Swapping side chains on a minibinder for FliJ

The target is FliJ from an unclassified Sulfitobacter, a helical protein involved in exporting flagellar components.

Target sequence: MTDLPTLARITRAGYDREKQKLQQVIAEETALRTELARLGEMEQEARKNTDDTHRSLGADVIWQGWLGRTRTDLNMKLARVLAVKAHHQTKVRKAYGKVLVLDELLADAHDTRKQRLAKQALLRAIDQSLF

Starting binder, 77 residues: SSFSLLISSLSSEEKRRMAPAALPLAREYVRAFAAADDDGGGPEEREALSSMAIFFILMYFKLQDAVDEEEEEEEEE

The two are predicted to dock like this:
Amino acid sequence: MTDLPTLARITRAGYDREKQKLQQVIAEETALRTELARLGEMEQEARKNTDDTHRSLGADVIWQGWLGRTRTDLNMKLARVLAVKAHHQTKVRKAYGKVLVLDELLADAHDTRKQRLAKQALLRAIDQSLF
Amino acid sequence: SSFSLLISSLSSEEKRRMAPAALPLAREYVRAFAAADDDGGGPEEREALSSMAIFFILMYFKLQDAVDEEEEEEEEE
């Protein structure tokens, strides 16, 4: 049997699980962006040698082709990861919405119980004063 | 589960109408549970009220998820 506090704990556990899935996707995004940044550093170092003779020997063209293909591959992977990230961001938002609903309902239950207990105490005091 | 069968039998318009109604019903049963007296036949009545509250909370979650999924499909078209 599930009671309201137990449902709230289960719901928050589901939210935590969705957050963990999103964190894994963010780690994938970060790794790809780090690879792209490293590729940019390699491209910058190649430009330091642009006025050297190796460019006139055709090696620069082969290297730039590899850089271009690698950048395209990493950007395609990043685009796919960003689509997966957007999906998990939506799932996390929806799971958190459920947590907020249950937190509100638990607060309502608490306030209602307080009002019941206060009313009972008042009625008991009134009953004693009649006699 | 029985929630999945119930929700699959509803039209998109029925889901959109029922979703906002399920939450107020859940709230009413939560308040009734919290207001229920512990004397007399209280334990069984309170458990029944708690069960109804849980039922409408889960119905609200399932209906809202179904409405959101249909809206996502429309956006992808």
């Amino acid at each position: 049997m599930t009671d309201l506090p137990t449902l709230a704990r289960i719901t928050r556990a589901g939210y935590d699980r969705e957050k963990q899935k999103l964190q894994q996707v963010i780690a994938e995004e970060t790794a790809l962006r780090t690879e792209l940044a490293r590729l940019g550093e390699m491209e910058q170092e190649a430009r330091k040698n642009t006025d050297d003779t190796h460019r006139s020997l055709g090696a620069d063209v082969i290297w730039q082709g590899w850089l271009g293909r690698t950048r395209t591959d990493l950007n395609m992977k990043l685009a796919r990861v960003l689509a997966v990230k957007a999906h998990h961001q939506t799932k996390v938002r929806k799971a958190y919405g459920k947590v907020l609903v249950l937190d509100e309902l638990l607060a309502d239950a608490h306030d209602t119980r307080k009002q019941r207990l206060a009313k009972q105490a008042l009625l008991r005091a009134i009953d004693q004063s009649l006699f | 589960s029985s929630f999945s069968l119930l929700i699959s039998s509803l039209s998109s318009e029925e889901k959109r109408r029922m979703a906002p109604a399920a939450l107020p019903l859940a709230r009413e049963y939560v308040r009734a549970f919290a207001a229920a007296d512990d004397d007399g036949g209280g334990p069984e009545e309170r458990e029944a009220l708690s069960s109804m509250a849980i039922f409408f909370i889960l119905m609200y979650f399932k209906l809202q998820d179904a409405v959101d999924e249909e809206e996502e499909e429309e956006e992808e078209e």

The site joins the target's N-terminal segment, around Leu4 and Leu7, to a helical stretch from Thr90 to Leu117. There the nonpolar Val101, Leu102, Leu105 and Ala109 lie among charged residues, facing the binder's second and third helices. All structures here are predicted, and every verdict on binding is computed from them rather than measured. Each step makes its swaps on the running best, initially the starting binder.

Step 1. Problem: If R46Y and E72N go into the binder, is the complex predicted to be more or less stable? Solution: Less stable. Binder Glu72 forms a salt bridge with the target's Lys94, which neutral Asn72 only grazes. Tyr46 removes a positive charge near the target's Arg113 but finds no steady partner. The lost bridge may outweigh any relief from repulsion.

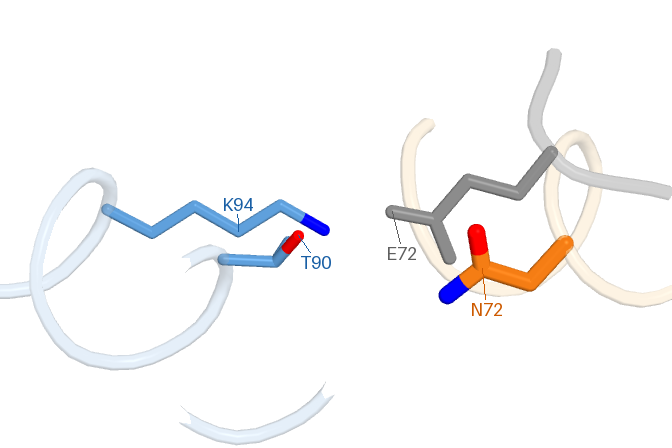
E72N beside Thr90 and Lys94, with the old side chain gray, the new one orange and target residues blue. These views use one predicted model apiece and draw its polar contacts as dashes; the description keeps to bonds found in a majority of the models.

Step 2. Problem: Are L23M and E47D expected to enhance or reduce affinity? Solution: They are expected to reduce it. Met23 settles against the target's Val101 and Leu105, and Asp47 against its Met1, where the old side chains hardly touched. A backbone hydrogen bond to target Arg116 shifts from binder Ala34 to Ala35. These contacts do not explain the decline.

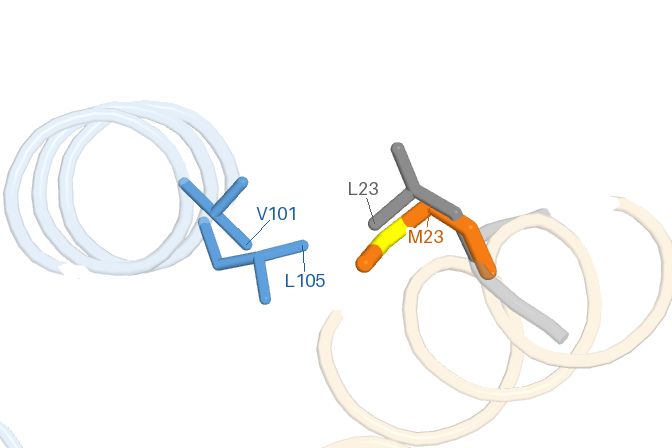
L23M with the target's Val101 and Leu105.

Step 3. Problem: Do R27Q and E47L make this a weaker binder in the prediction? Solution: Yes, weaker. Gln27, in helix 2, still rests on the target's Leu105 but lacks arginine's salt bridges to Glu104 and Asp108. Leu47 gains contact with target Met1, apparently too little to repay the lost charge pairing.

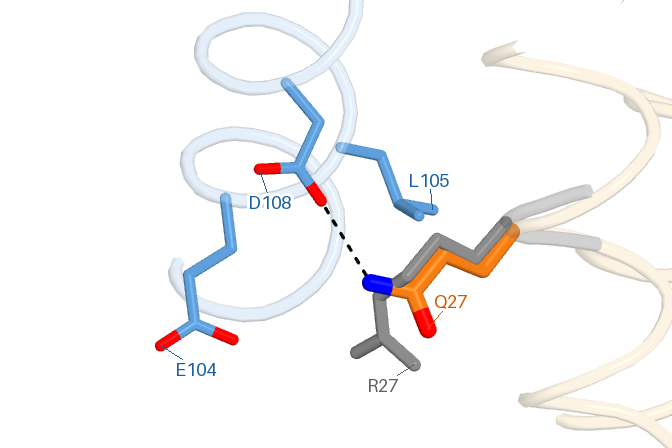
R27Q with the target's Glu104, Leu105 and Asp108.

Step 4. Problem: Relative to the running best, should E47T and F61K raise or lower predicted binding? Solution: Lower it, and sharply. No reliable pose emerges, so the new contacts are unknown. Binder Glu47 only brushes the target, whereas Phe61 in helix 3 covers its Val101, Leu102 and Lys98. Lysine plausibly suits that spot badly, bringing charge to nonpolar surface beside another lysine.

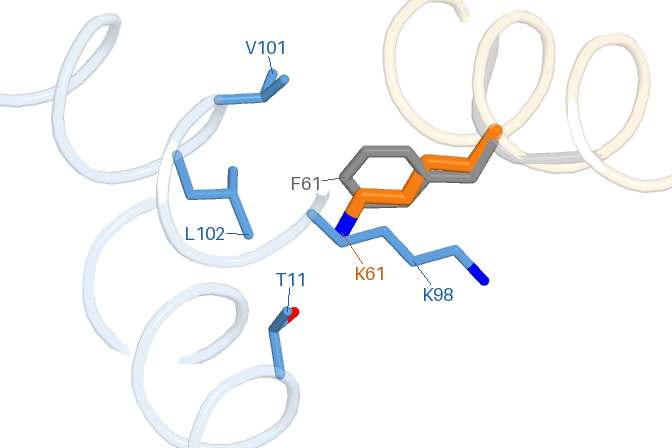
F61K overlaid on the earlier pose, with the target's Thr11, Lys98, Val101 and Leu102.

Step 5. Problem: After R46I and M59A, does the modelled binder hold the target more or less avidly? Solution: Less avidly, it seems. Neither new side chain makes steady target contact. Elsewhere, despite some new packing, binder Arg27 loses its bridge to target Asp108, and binder Val30 leaves target Leu4 and Ala109. The cost may be indirect, and removing Arg46's charge again brings no net gain.

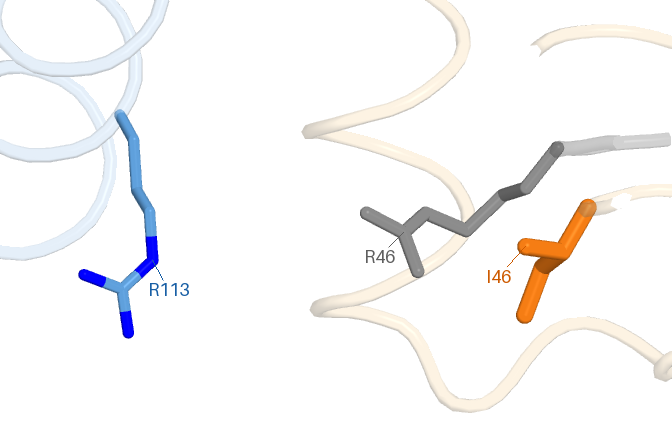
R46I with the target's Arg113.

Step 6. Problem: With A34L and F61S, is the predicted complex more or less stable? Solution: Much less stable. The binder has no dependable placement. Leucine adds bulk where Ala34 meets the target's Ala109 and Thr112, while small, polar serine replaces the ring at 61. Either could matter, though step 4 casts suspicion on losing the ring.

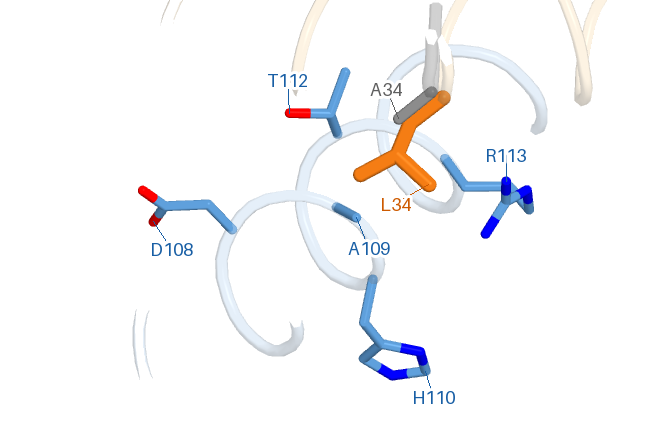
A34L overlaid on the earlier pose, with the target's Ala109, His110, Thr112 and Arg113.

Step 7. Problem: Is the expected effect of V30L and F61V to enhance affinity or reduce it? Solution: To reduce it greatly. The pose is again uncertain. Binder Val30 nestles among the target's Leu4, Leu105 and Ala109, where leucine might crowd. Valine keeps position 61 nonpolar but probably lacks phenylalanine's reach.

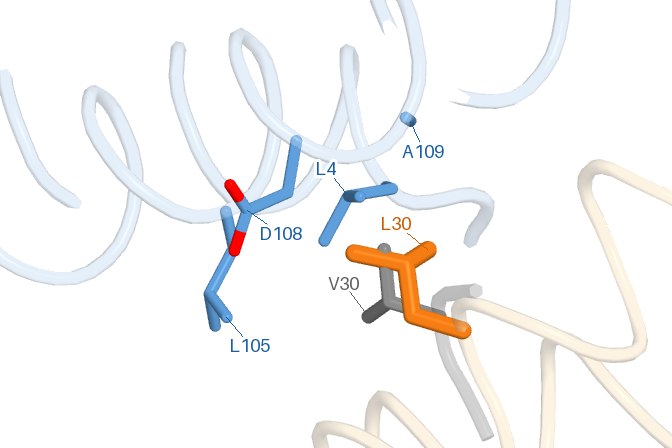
V30L overlaid on the earlier pose, with the target's Leu4, Leu105, Asp108 and Ala109.

Step 8. Problem: Do R31Y and A34L weaken the binder's predicted grip? Solution: Yes, they weaken it. Tyr31 trades arginine's salt bridge with target Asp108 for contact with Thr112 and a hydrogen bond to Arg116. Leu34 fits against the target's Ala109, His110 and Arg113, so it can be accommodated. Binder Asp38 gains bridges to target Arg113 and Arg116, but binder Arg27 loses Glu104. Poorer pairing with the target's acids may be the cost.

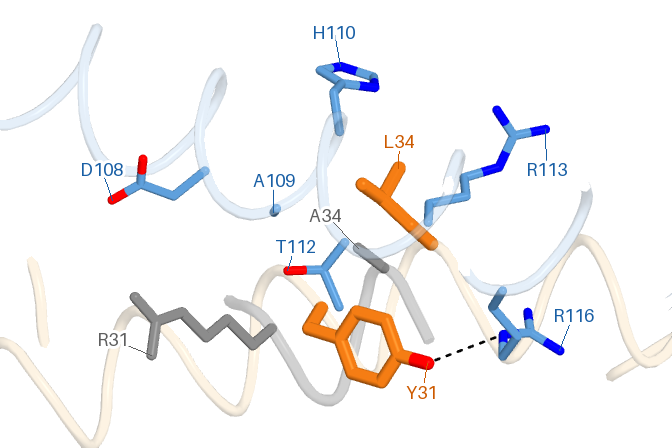
R31Y and A34L with the target's Asp108, Ala109, His110, Thr112, Arg113 and Arg116.

Step 9. Problem: Would F61Q and E72V be expected to raise or lower binding? Solution: Lower it substantially, most likely. No pose can be trusted. Glutamine offers a polar amide in place of the broad nonpolar ring, and valine cannot pair with the target's Lys94. Step 1 loses that bridge at smaller cost, which points toward position 61.

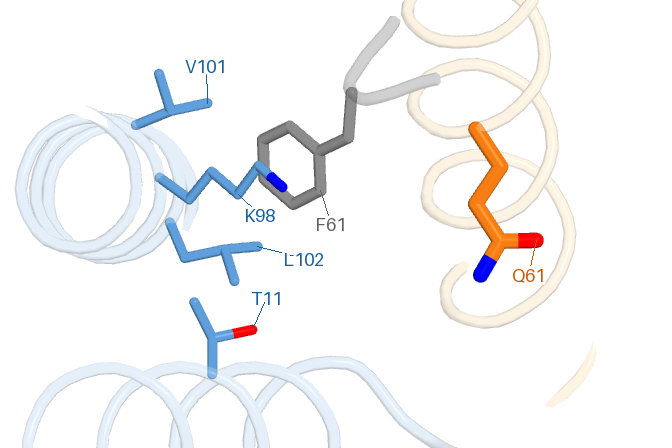
F61Q overlaid on the earlier pose, with the target's Lys98, Val101 and Leu102.

Step 10. Problem: After I57L and F61E, is modelled binding more or less avid? Solution: Far less avid, it seems. The prediction settles on no clear arrangement. Leucine reshapes the binder's contact point with target Leu7, Leu102 and Leu105 while staying nonpolar. Glutamate could in principle pair with target Lys98, but would be a poor cover for Val101 and Leu102.

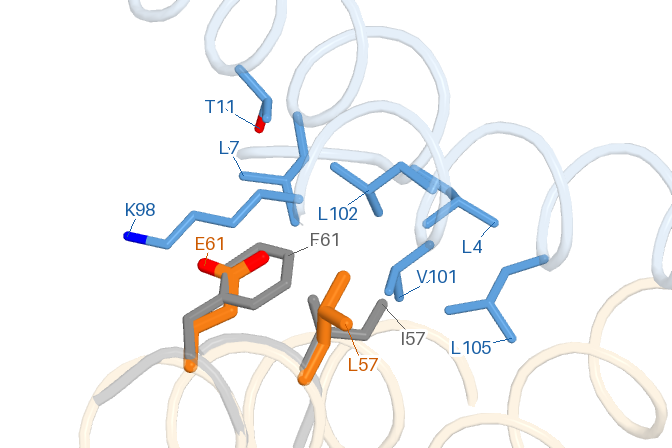
I57L and F61E overlaid on the earlier pose, with the target's Leu7, Lys98, Val101, Leu102 and Leu105.

Step 11. Problem: If A36Y and F61D go in, does the computed complex become more or less stable? Solution: Far less stable. Once more the placement is unreliable. Binder Ala36 only skims the target's Arg116, so the likelier cause is short, charged aspartate at 61. Varied partner swaps have now accompanied the same collapse, with loss of Phe61 the common thread.

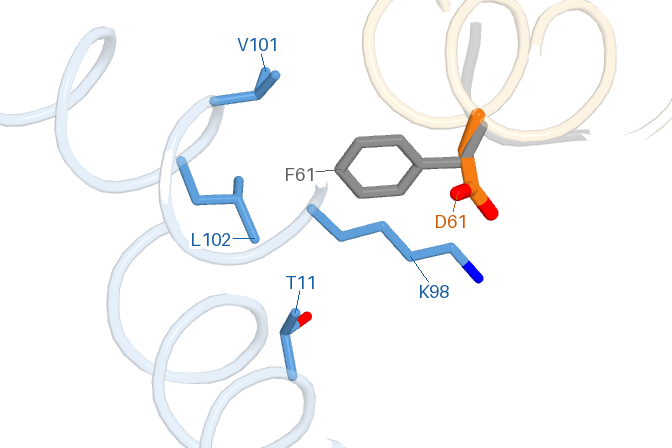
F61D with the target's Thr11, Lys98, Val101 and Leu102.

Step 12. Problem: Are R27A and A34G expected to be affinity-enhancing or affinity-reducing? Solution: Reducing. Ala27 gives up the bridges to the target's Glu104 and Asp108 and scarcely reaches Leu105. Gly34 loses alanine's contact with target Ala109 and Thr112, and glycine tends to loosen helices. Binder Ile57 and Phe61 also slip off target Leu102. Nothing so far has displaced the starting binder.

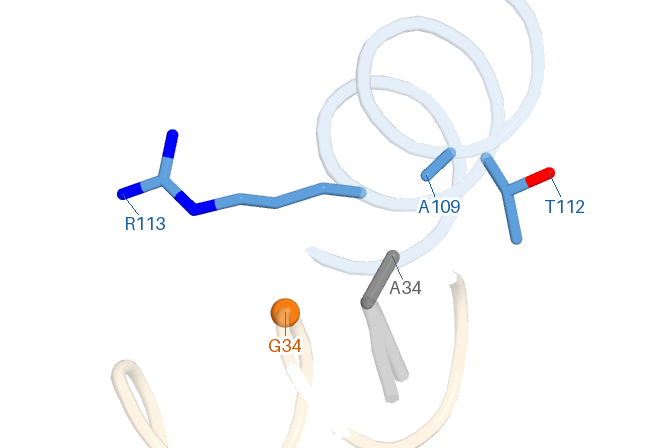
A34G with the target's Ala109, Thr112 and Arg113.

Step 13. Problem: Do S4A and A34L give a weaker binder, as modelled? Solution: Not weaker; stronger, in fact. Leu34 lies against the target's Ala109 and His110, and its backbone hydrogen bond goes to Arg113 instead of Arg116. Binder Leu23 and Val30 gain target Leu105 and Leu106 respectively, though Arg27 loses its Asp108 bridge. Fuller nonpolar packing may explain the gain, but Ala4, away from the interface, could help by steadying helix 1. Both swaps enter the running best.

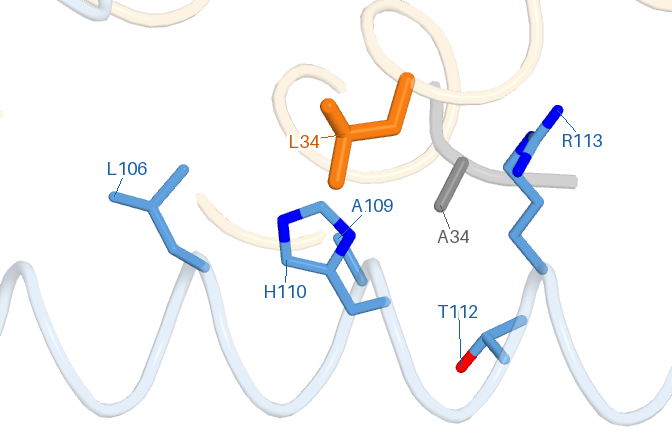
A34L with the target's Leu106, Ala109, His110, Thr112 and Arg113.

Step 14. Problem: Relative to this running best, should I54V and Y60F raise or lower predicted binding? Solution: Raise it, most likely. Smaller Val54 keeps the target's Asp3, Leu4 and Leu7 while releasing Thr2. Phe60 stays on target Val101 without tyrosine's hydroxyl, and binder Arg27 regains its Asp108 bridge. Trimming may let the helices seat better, though neither swap is tested alone. Both carry forward.

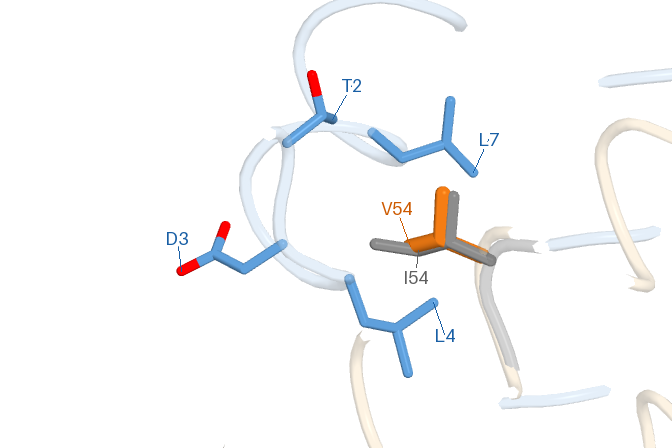
I54V with the target's Thr2, Asp3, Leu4 and Leu7.

Step 15. Problem: After L23H and D68N, is the binder predicted to bind more or less avidly? Solution: Less avidly. Binder Leu23 sits against the target's Leu105, which the more polar His23 only brushes, and Arg27's bridge to Asp108 disappears. Position 68 hardly touches target Lys94 before or after, making histidine the likelier cause.

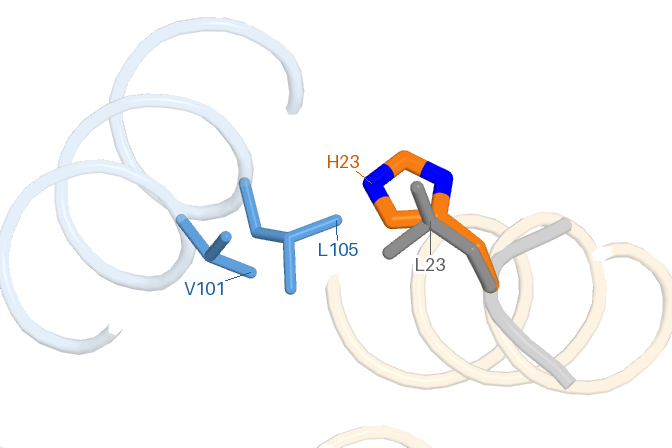
L23H with the target's Val101 and Leu105.

Step 16. Problem: With F33H and K62L, is the predicted complex more or less stable? Solution: Less stable. Binder Phe33 covers the target's Leu4 and Pro5, while His33 keeps only Leu4. Position 62 has no steady contact either way. Hydrogen bonds from binder Ser50 and Leu34 vanish, as does Arg27's Asp108 bridge, suggesting that the smaller, more polar ring unsettles the fit.

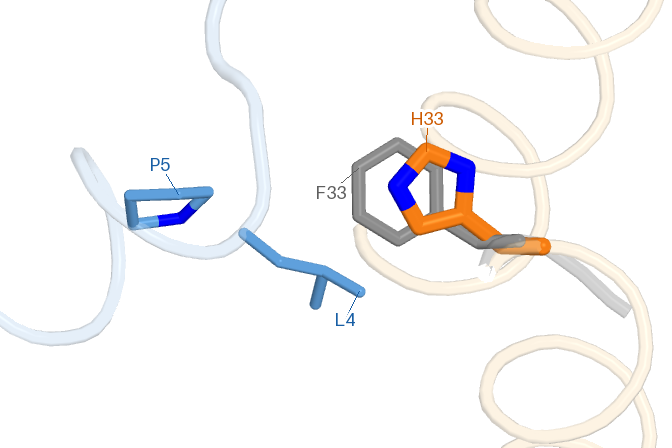
F33H with the target's Leu4 and Pro5.

The best design overall comes from step 14 and carries S4A, A34L, I54V and Y60F. It has a confidently modelled interface and is predicted to bind far better than the start.

Final binder: SSFALLISSLSSEEKRRMAPAALPLAREYVRAFLAADDDGGGPEEREALSSMAVFFILMFFKLQDAVDEEEEEEEEE

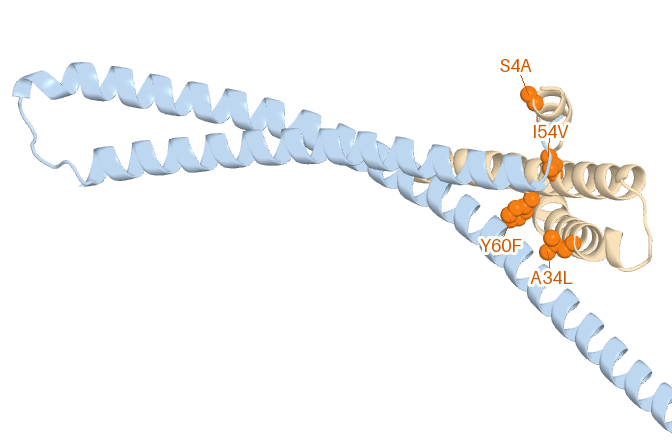
The final complex, with the target pale blue, the binder pale orange and side chains that differ from the start as orange spheres.

What does this target want? The predictions favor a nonpolar core, above all binder Phe61 over the target's Lys98, Val101 and Leu102. Binder Leu23, Val30, Ile57 and Phe60 extend that cover along the target's helix, while Phe33 and Val54 meet its N-terminal segment. Leucine at 34 suits Ala109 and His110, although it accompanies a gain only when Arg31 and Phe61 remain.

Around the core, the predictions favor complementary charges: binder Arg27 and Arg31 toward the target's Glu104 and Asp108, Asp38 and Asp39 toward its Arg113 and Arg116, Asp65 toward Lys98, and Glu72 toward Lys94. They disfavor smaller or polar residues at 61, histidine at 23 or 33, and neutral replacements at 27, 31 or 72. Since swaps always come in pairs, each of these preferences is an inference.